# Designing a nanobody against the KEOPS subunit Pcc1

The target was the Pcc1 subunit of the KEOPS complex from *Sulfuracidifex metallicus*.

Target sequence: MNAKVNVKLSNIEGKNAELLYGAIRQEEIDKDLVTLELEGNSLSIKICACSYTKTRAILNSYILWLYTILQSLEEVEKNDREITP

Starting nanobody, numbered sequentially along the chain: EVQLQASGGGFVQPGGSLRLSCAASGATSSNYAMGWFRQAPGKEREFVSAIAILGPTIHYYADSVKGRFTISRDNSKNTVYLQMNSLRAEDTATYYCAWGSLFNILDGPEYWGQGTQVTVSS

Modelled complex:
């Protein structure tokens, strides 16, 4: 029985949605199990694996990956720009 | 320590709607997620939906409920809502509110609320 989880990240600021999509798509390791879609400022991730446990593990890895990328983009913006609010 | 108070369960006919609420108190950190799991008799507890804020708003849905259930959050009240539409008999279960960090909400939430029963039957 396949377990599927859908994740949608909404209201992604600026062009970060495109950057996240590009970064994750280039490193797409489990493309048979993971589908990525970019819609405007939203990123959708669909994960379908053979068990709930594997689906959760894959999703948590992608969430950690997204968090790391977003934190890195925020750090670059702060270092390259004036004081942000 | 986080305390979760869930409400909104009930009895409804197939095709009907219910709205679950879960209020959190005692939350101490940012970058947390809240959501819902359910357990029918004789089955393992399964993930239903969750919401988190990490700059972008992150909505999580089990495929079995995507399009029928909508999760939302009122940050001013530390409350999440699960709007359940087009309910089916297989949605019958005890629904549990859950709280966890962004990275463990699906794998092992840290705190659980009391269950609220949802029954979908003619």
């Amino acid at each position: 029985m396949n377990a599927k989880v859908n994740v949608k990240l909404s209201n992604i600021e600026g062009k970060n949605a495109e950057l996240l999509y590009g970064a994750i798509r280039q490193e797409e390791i489990d493309k048979d199990l993971v589908t990525l879609e970019l819609e405007g400022n939203s990123l959708s991730i669909k994960i379908c694996a053979c068990s709930y446990t594997k689906t959760r593990a894959i999703l948590n890895s992608y969430i950690l990956w997204l968090y790391t990328i977003l934190q890195s983009l925020e750090e670059v913006e702060k270092n390259d720009r004036e004081i942000t609010p | 320590e986080v305390q979760l108070q869930a409400s909104g369960g009930g009895f409804v006919q197939p095709g009907g709607s219910l709205r679950l609420s879960c209020a959190a108190s005692g939350a101490t950190s940012s970058n947390y997620a809240m959501g819902w799991f359910r357990q029918a008799p004789g089955k393992e507890r399964e993930f239903v939906s969750a919401i988190a804020i990490l700059g972008p708003t992150i909505h999580y849905y089990a495929d079995s409920v995507k399009g029928r259930f909508t999760i939302s959050r009122d940050n001013s009240k530390n409350t999440v809502y699960l709007q359940m539409n087009s309910l089916r008999a297989e949605d019958t279960a005890t629904y549990y509110c859950a709280w966890g960090s962004l990275f463990n909400i699906l794998d092992g939430p840290e705190y659980w609320g009391q269950g609220t029963q949802v029954t979908v039957s003619s």

All structures and outcomes below were computed, and none has been tested by experiment.

## The CDR3 contacts and the CDR2 loop

The first step, D107Y in the binder's CDR3, made predicted affinity fall sharply. D107 had formed a salt bridge with R56 on a target helix, and the variant could not be placed reliably. Tyrosine is bulky and uncharged, so it probably could not replace aspartate as the arginine's partner.

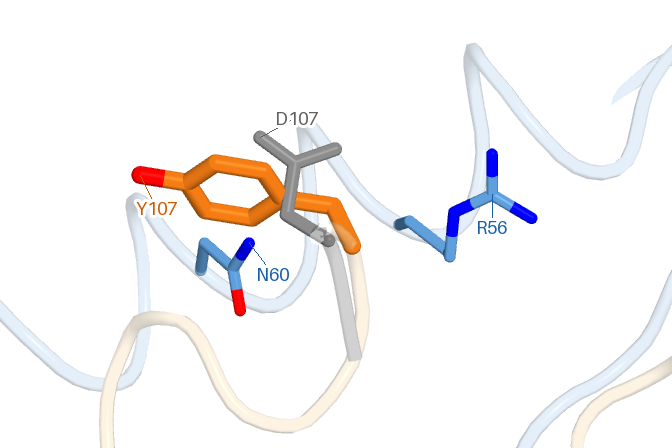
D107Y laid onto the earlier pose near target R56 and N60, with the old side chain gray, the new one orange and target residues blue. Only one of the repeated predictions is pictured each time, with dashes for its possible hydrogen bonds; the discussion ignores those that don't recur across predictions.

Next, P56N in CDR2 and L106T in CDR3 were together strongly disfavored by the calculation. The proline had rested against target L9, I12 and L70, and the leucine against target R56 and L59. No dependable binding mode emerged. Both mutations put polar groups in place of hydrocarbon, and either could have been responsible.

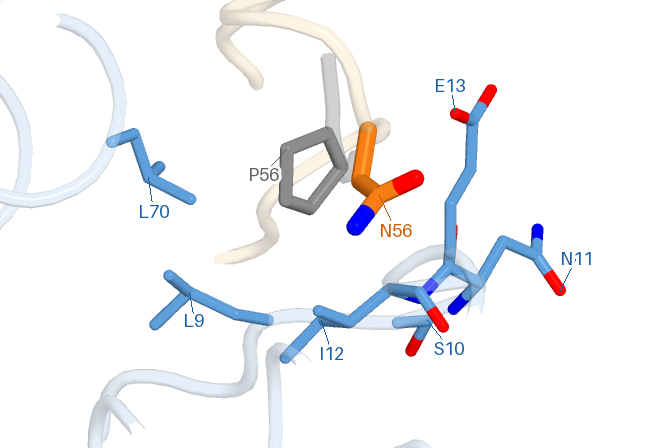
P56N laid onto the earlier pose, beside target L9, I12 and L70.

With P56T alone, predicted affinity fell. The threonine still touched target L9 and made a hydrogen bond to the backbone of S10, but lost I12 and L70. The new bond apparently did not compensate for the missing nonpolar contacts.

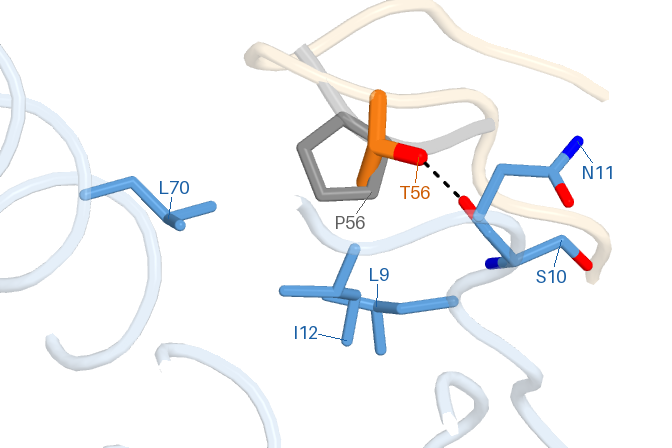
P56T with target L9, S10, I12 and L70.

Combining T57G in CDR2 with F103W in CDR3 brought a steep fall in predicted affinity. Binder T57 had made a backbone hydrogen bond with target S10, while F103 lay against the target's I63, L64 and Y67. The variant's placement was uncertain. Glycine may have loosened the loop, or tryptophan may have been too large.

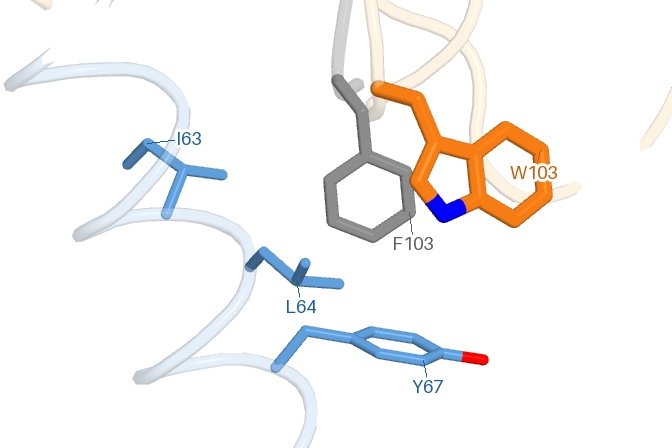
F103W laid onto the earlier pose, against target I63, L64 and Y67.

The CDR2 pair L54F and P56A was favored by the calculation and became the best design so far. F54 met target Y67 and L70, as leucine had, while A56 kept L9 and I12 but gave up L70. Binder G55 gained a backbone hydrogen bond with target E13, and binder L102 reached target Y67. The broader aromatic surface or the backbone freedom gained by removing proline could have helped, but their effects were not separated.

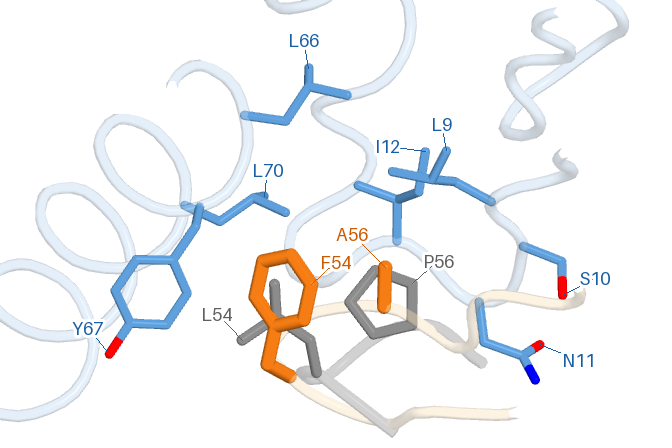
L54F and P56A with target L9, I12, Y67 and L70.

## Binder residues facing the target helix

On this new background, F54Y with I58S caused a large fall in predicted affinity. Binder F54 had contacted target Y67 and L70, and I58, also in CDR2, had touched L9 on a target strand. The calculation found no convincing arrangement for the variant. Both mutations introduced hydroxyl groups, which are costly to bury without a partner.

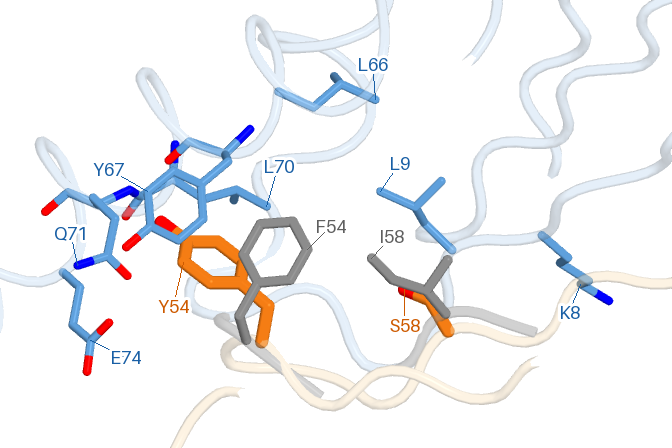
F54Y and I58S laid onto the earlier pose, near target L9, Y67 and L70.

D107N was disfavored by the calculation. Asparagine still touched target R56 and formed a hydrogen bond with it, and binder F54 gained contact with target L66, but the salt bridge was gone. Because asparagine and aspartate are nearly the same shape, the result suggested that the charge itself mattered.

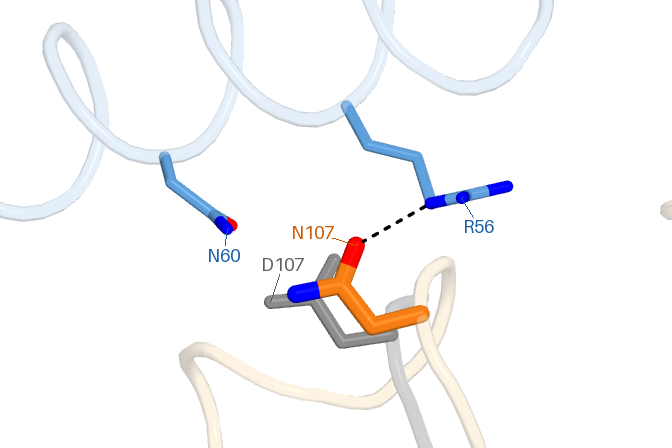
D107N beside target R56 and N60.

Predicted affinity also fell with F54Y alone. Tyrosine kept target Y67 but lost L70, and binder A56 lost target L9. The hydroxyl seemed to disturb the local fit. The penalty was smaller than with I58S present, implying that the serine had added a cost of its own.

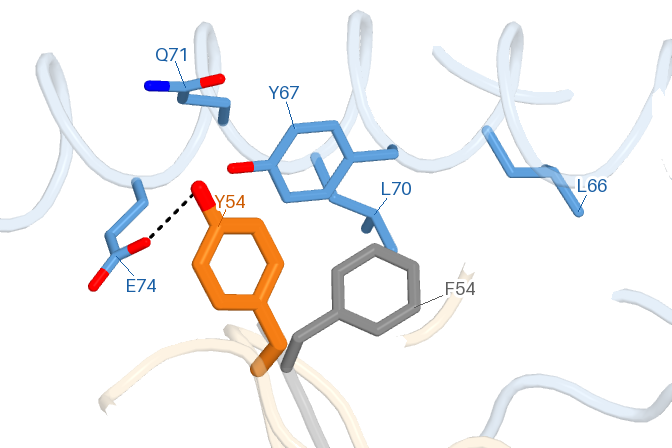
F54Y with target L66, Y67, L70, Q71 and E74.

The calculation strongly disfavored G55M in CDR2 combined with D107G. Binder G55 had supplied the backbone bond to target E13, and D107 the salt bridge to target R56. No trustworthy complex was obtained. Glycine at 107 necessarily removed the charge pair, and methionine may also have restricted the CDR2 backbone.

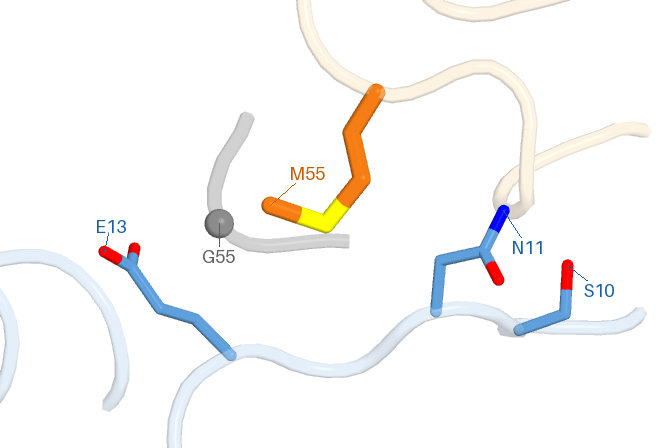
G55M laid onto the earlier pose, near target S10, N11 and E13.

## Between the target's strand and helix

A56F raised predicted affinity and was carried forward. Alanine had touched target L9 and I12, whereas phenylalanine stretched from L9 to the helical residues L66, Y67 and L70. Binder F54 gained target I63 and L64, and binder I58 also reached I63.

There were losses too: the hydrogen bonds from binder G55 to target E13 and from binder K66 to target N6, and the contact between binder L102 and target Y67. Filling the hydrophobic space between strand and helix evidently outweighed them.

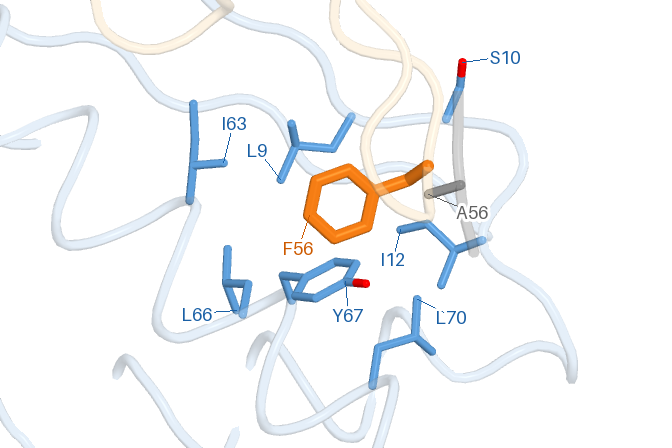
A56F among target L9, I12, L66, Y67 and L70.

When I58W and F103Y were added, predicted affinity fell steeply. Tryptophan retained isoleucine's contacts with target L9 and I63 and added V7 and L66. Tyrosine, like phenylalanine, touched target N60 and bonded to it through its own backbone, and it also reached I63.

Elsewhere, binder F56 gained target L20 but lost Y67, F54 lost target L64, and L106 lost target R56. The larger side chains may have displaced their neighbors, showing how new contacts can accompany a poorer overall prediction.

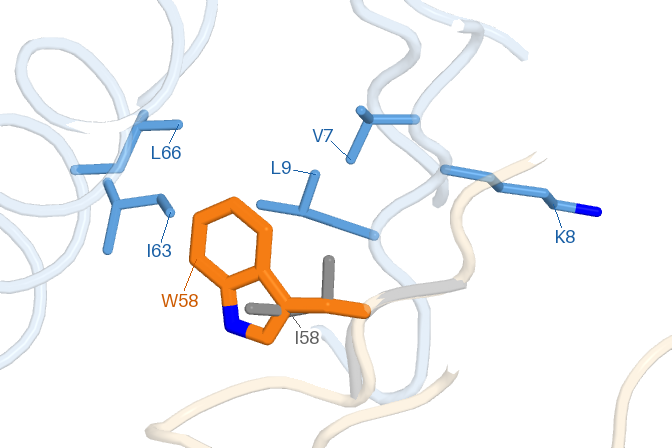
I58W with target V7, K8, L9, I63 and L66.

F56N was heavily disfavored by the calculation. It removed the ring lying against target L9, L66, Y67 and L70, and left the binder without a well-defined position. As with the earlier threonine, a polar side chain appeared poorly suited to this hydrophobic site.

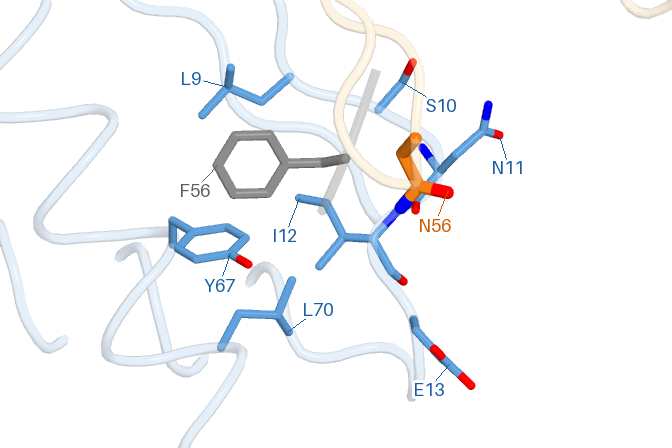
F56N laid onto the earlier pose, near target L9, I12, Y67 and L70.

## The strand edge and neighboring CDR3 contacts

Predicted affinity rose with T57I and L102V, giving a new best design so far. Binder I57 preserved the backbone pairing with target S10, added a further hydrogen bond to it, and lay against N11 where threonine had made a hydrogen bond. In CDR3, V102 settled against target I63, whereas leucine had only grazed N60 and I63. Binder F56 gained target L20, while I58 lost target L9. A closer fit at either mutated site could have explained the improvement.

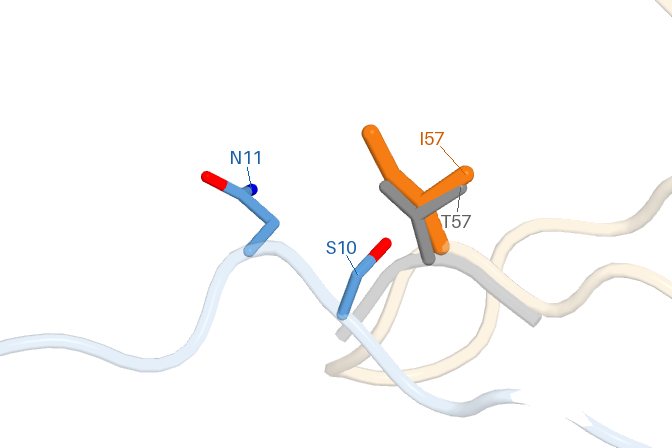
T57I beside target S10 and N11.

The next step paired I58A with F103Y and was strongly disfavored by the calculation. Alanine lost isoleucine's contact with target I63 and only brushed V7, K8 and L9. Tyrosine kept the backbone bond to target N60 and the contact with L64, but no longer nestled against N60. Binder F56 lost target L20, L66 and Y67. I58 may have been supporting that ring, although F103Y, present in both this variant and the I58W one, could also have been at fault.

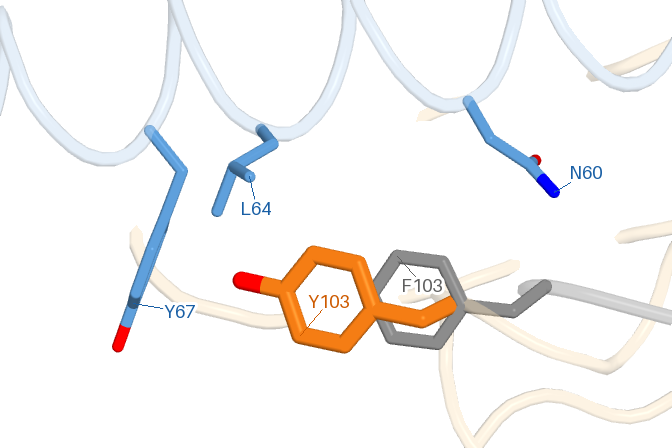
F103Y with target N60, L64 and Y67.

F56R with I58F produced a large drop in predicted affinity. Binder F56 had been surrounded by target L9, I12, L20, L66, Y67 and L70, and I58 had touched target I63. The variant could not be positioned with confidence. Placing a charge among those side chains was a likely cause, though crowding at 58 may have contributed.

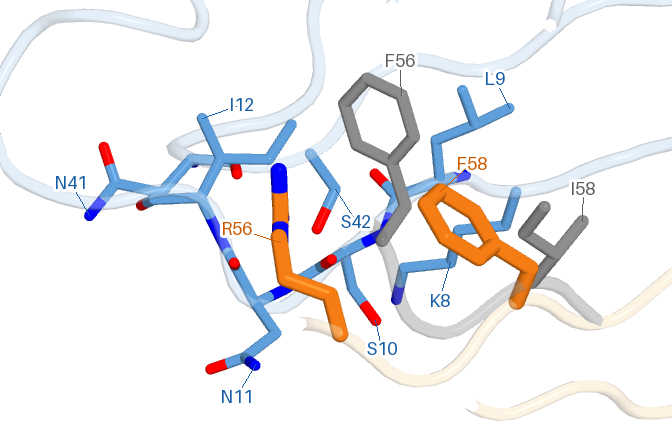
F56R and I58F laid onto the earlier pose, near target K8, L9, S10 and I12.

With I57V and L106N, predicted affinity fell markedly. Binder I57 had bonded to target S10 and touched N11, while L106 had leaned on target V5 and R56. The modelled arrangement was again unreliable. Valine removed just one carbon, so the polar replacement of L106 seemed the likelier cause, but neither mutation was tried alone.

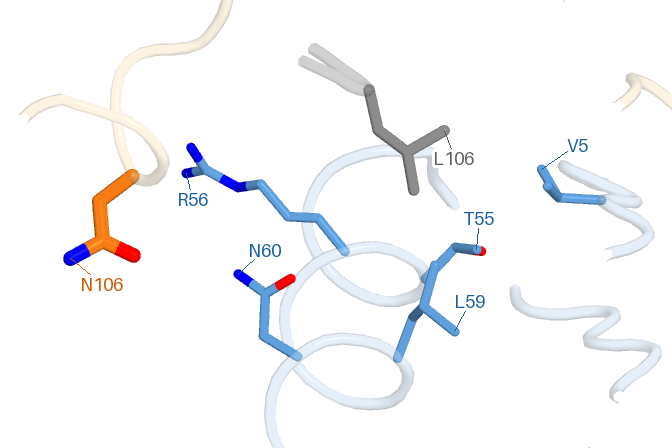
L106N laid onto the earlier pose, near target V5, R56 and L59.

## What the target asks of a binder

The best design overall carried L54F, P56F, T57I and L102V. Its interface was modelled confidently, and its predicted affinity was far above that of the starting nanobody.

Final sequence: EVQLQASGGGFVQPGGSLRLSCAASGATSSNYAMGWFRQAPGKEREFVSAIAIFGFIIHYYADSVKGRFTISRDNSKNTVYLQMNSLRAEDTATYYCAWGSVFNILDGPEYWGQGTQVTVSS

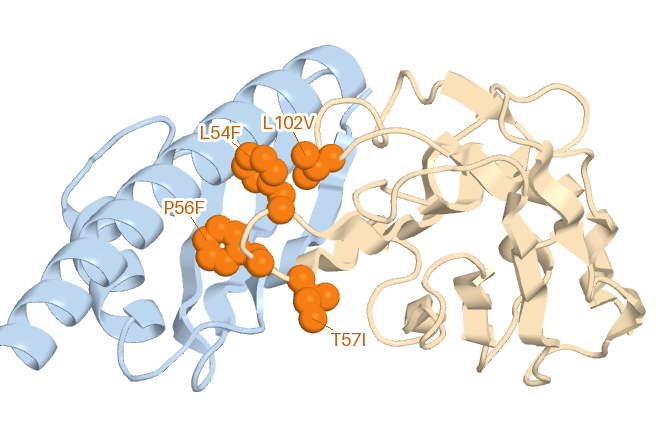
The final complex, with the target pale blue, the binder pale orange and side chains that differ from the start as orange spheres.

The predictions favored a binder that paired with the target's strand while covering the adjacent hydrophobic surface. Binder I57, H59, Y61 and D63 made backbone hydrogen bonds with target S10, K8, N6 and K4, respectively. Binder Y60 lay against target V7 and L59, and binder D63 formed a salt bridge with target K46. Of these binder positions, only 57 was varied.

The clearest preferences were for phenylalanine at binder position 56, between the target's strand and helix, and aspartate at 107, opposite target R56. At binder position 54, facing target I63, L64 and Y67, phenylalanine was preferred to tyrosine. Evidence from paired mutations, and therefore less certain, favored nonpolar side chains of suitable size at the other binder positions: isoleucine at 57 and 58, valine at 102, phenylalanine at 103 and leucine at 106.

The calculations argued against polar or charged side chains at binder position 56, a hydroxyl on the ring at 54, and loss of the negative charge at 107. More tentatively, they discouraged resizing 58, enlarging 103 or making 106 polar.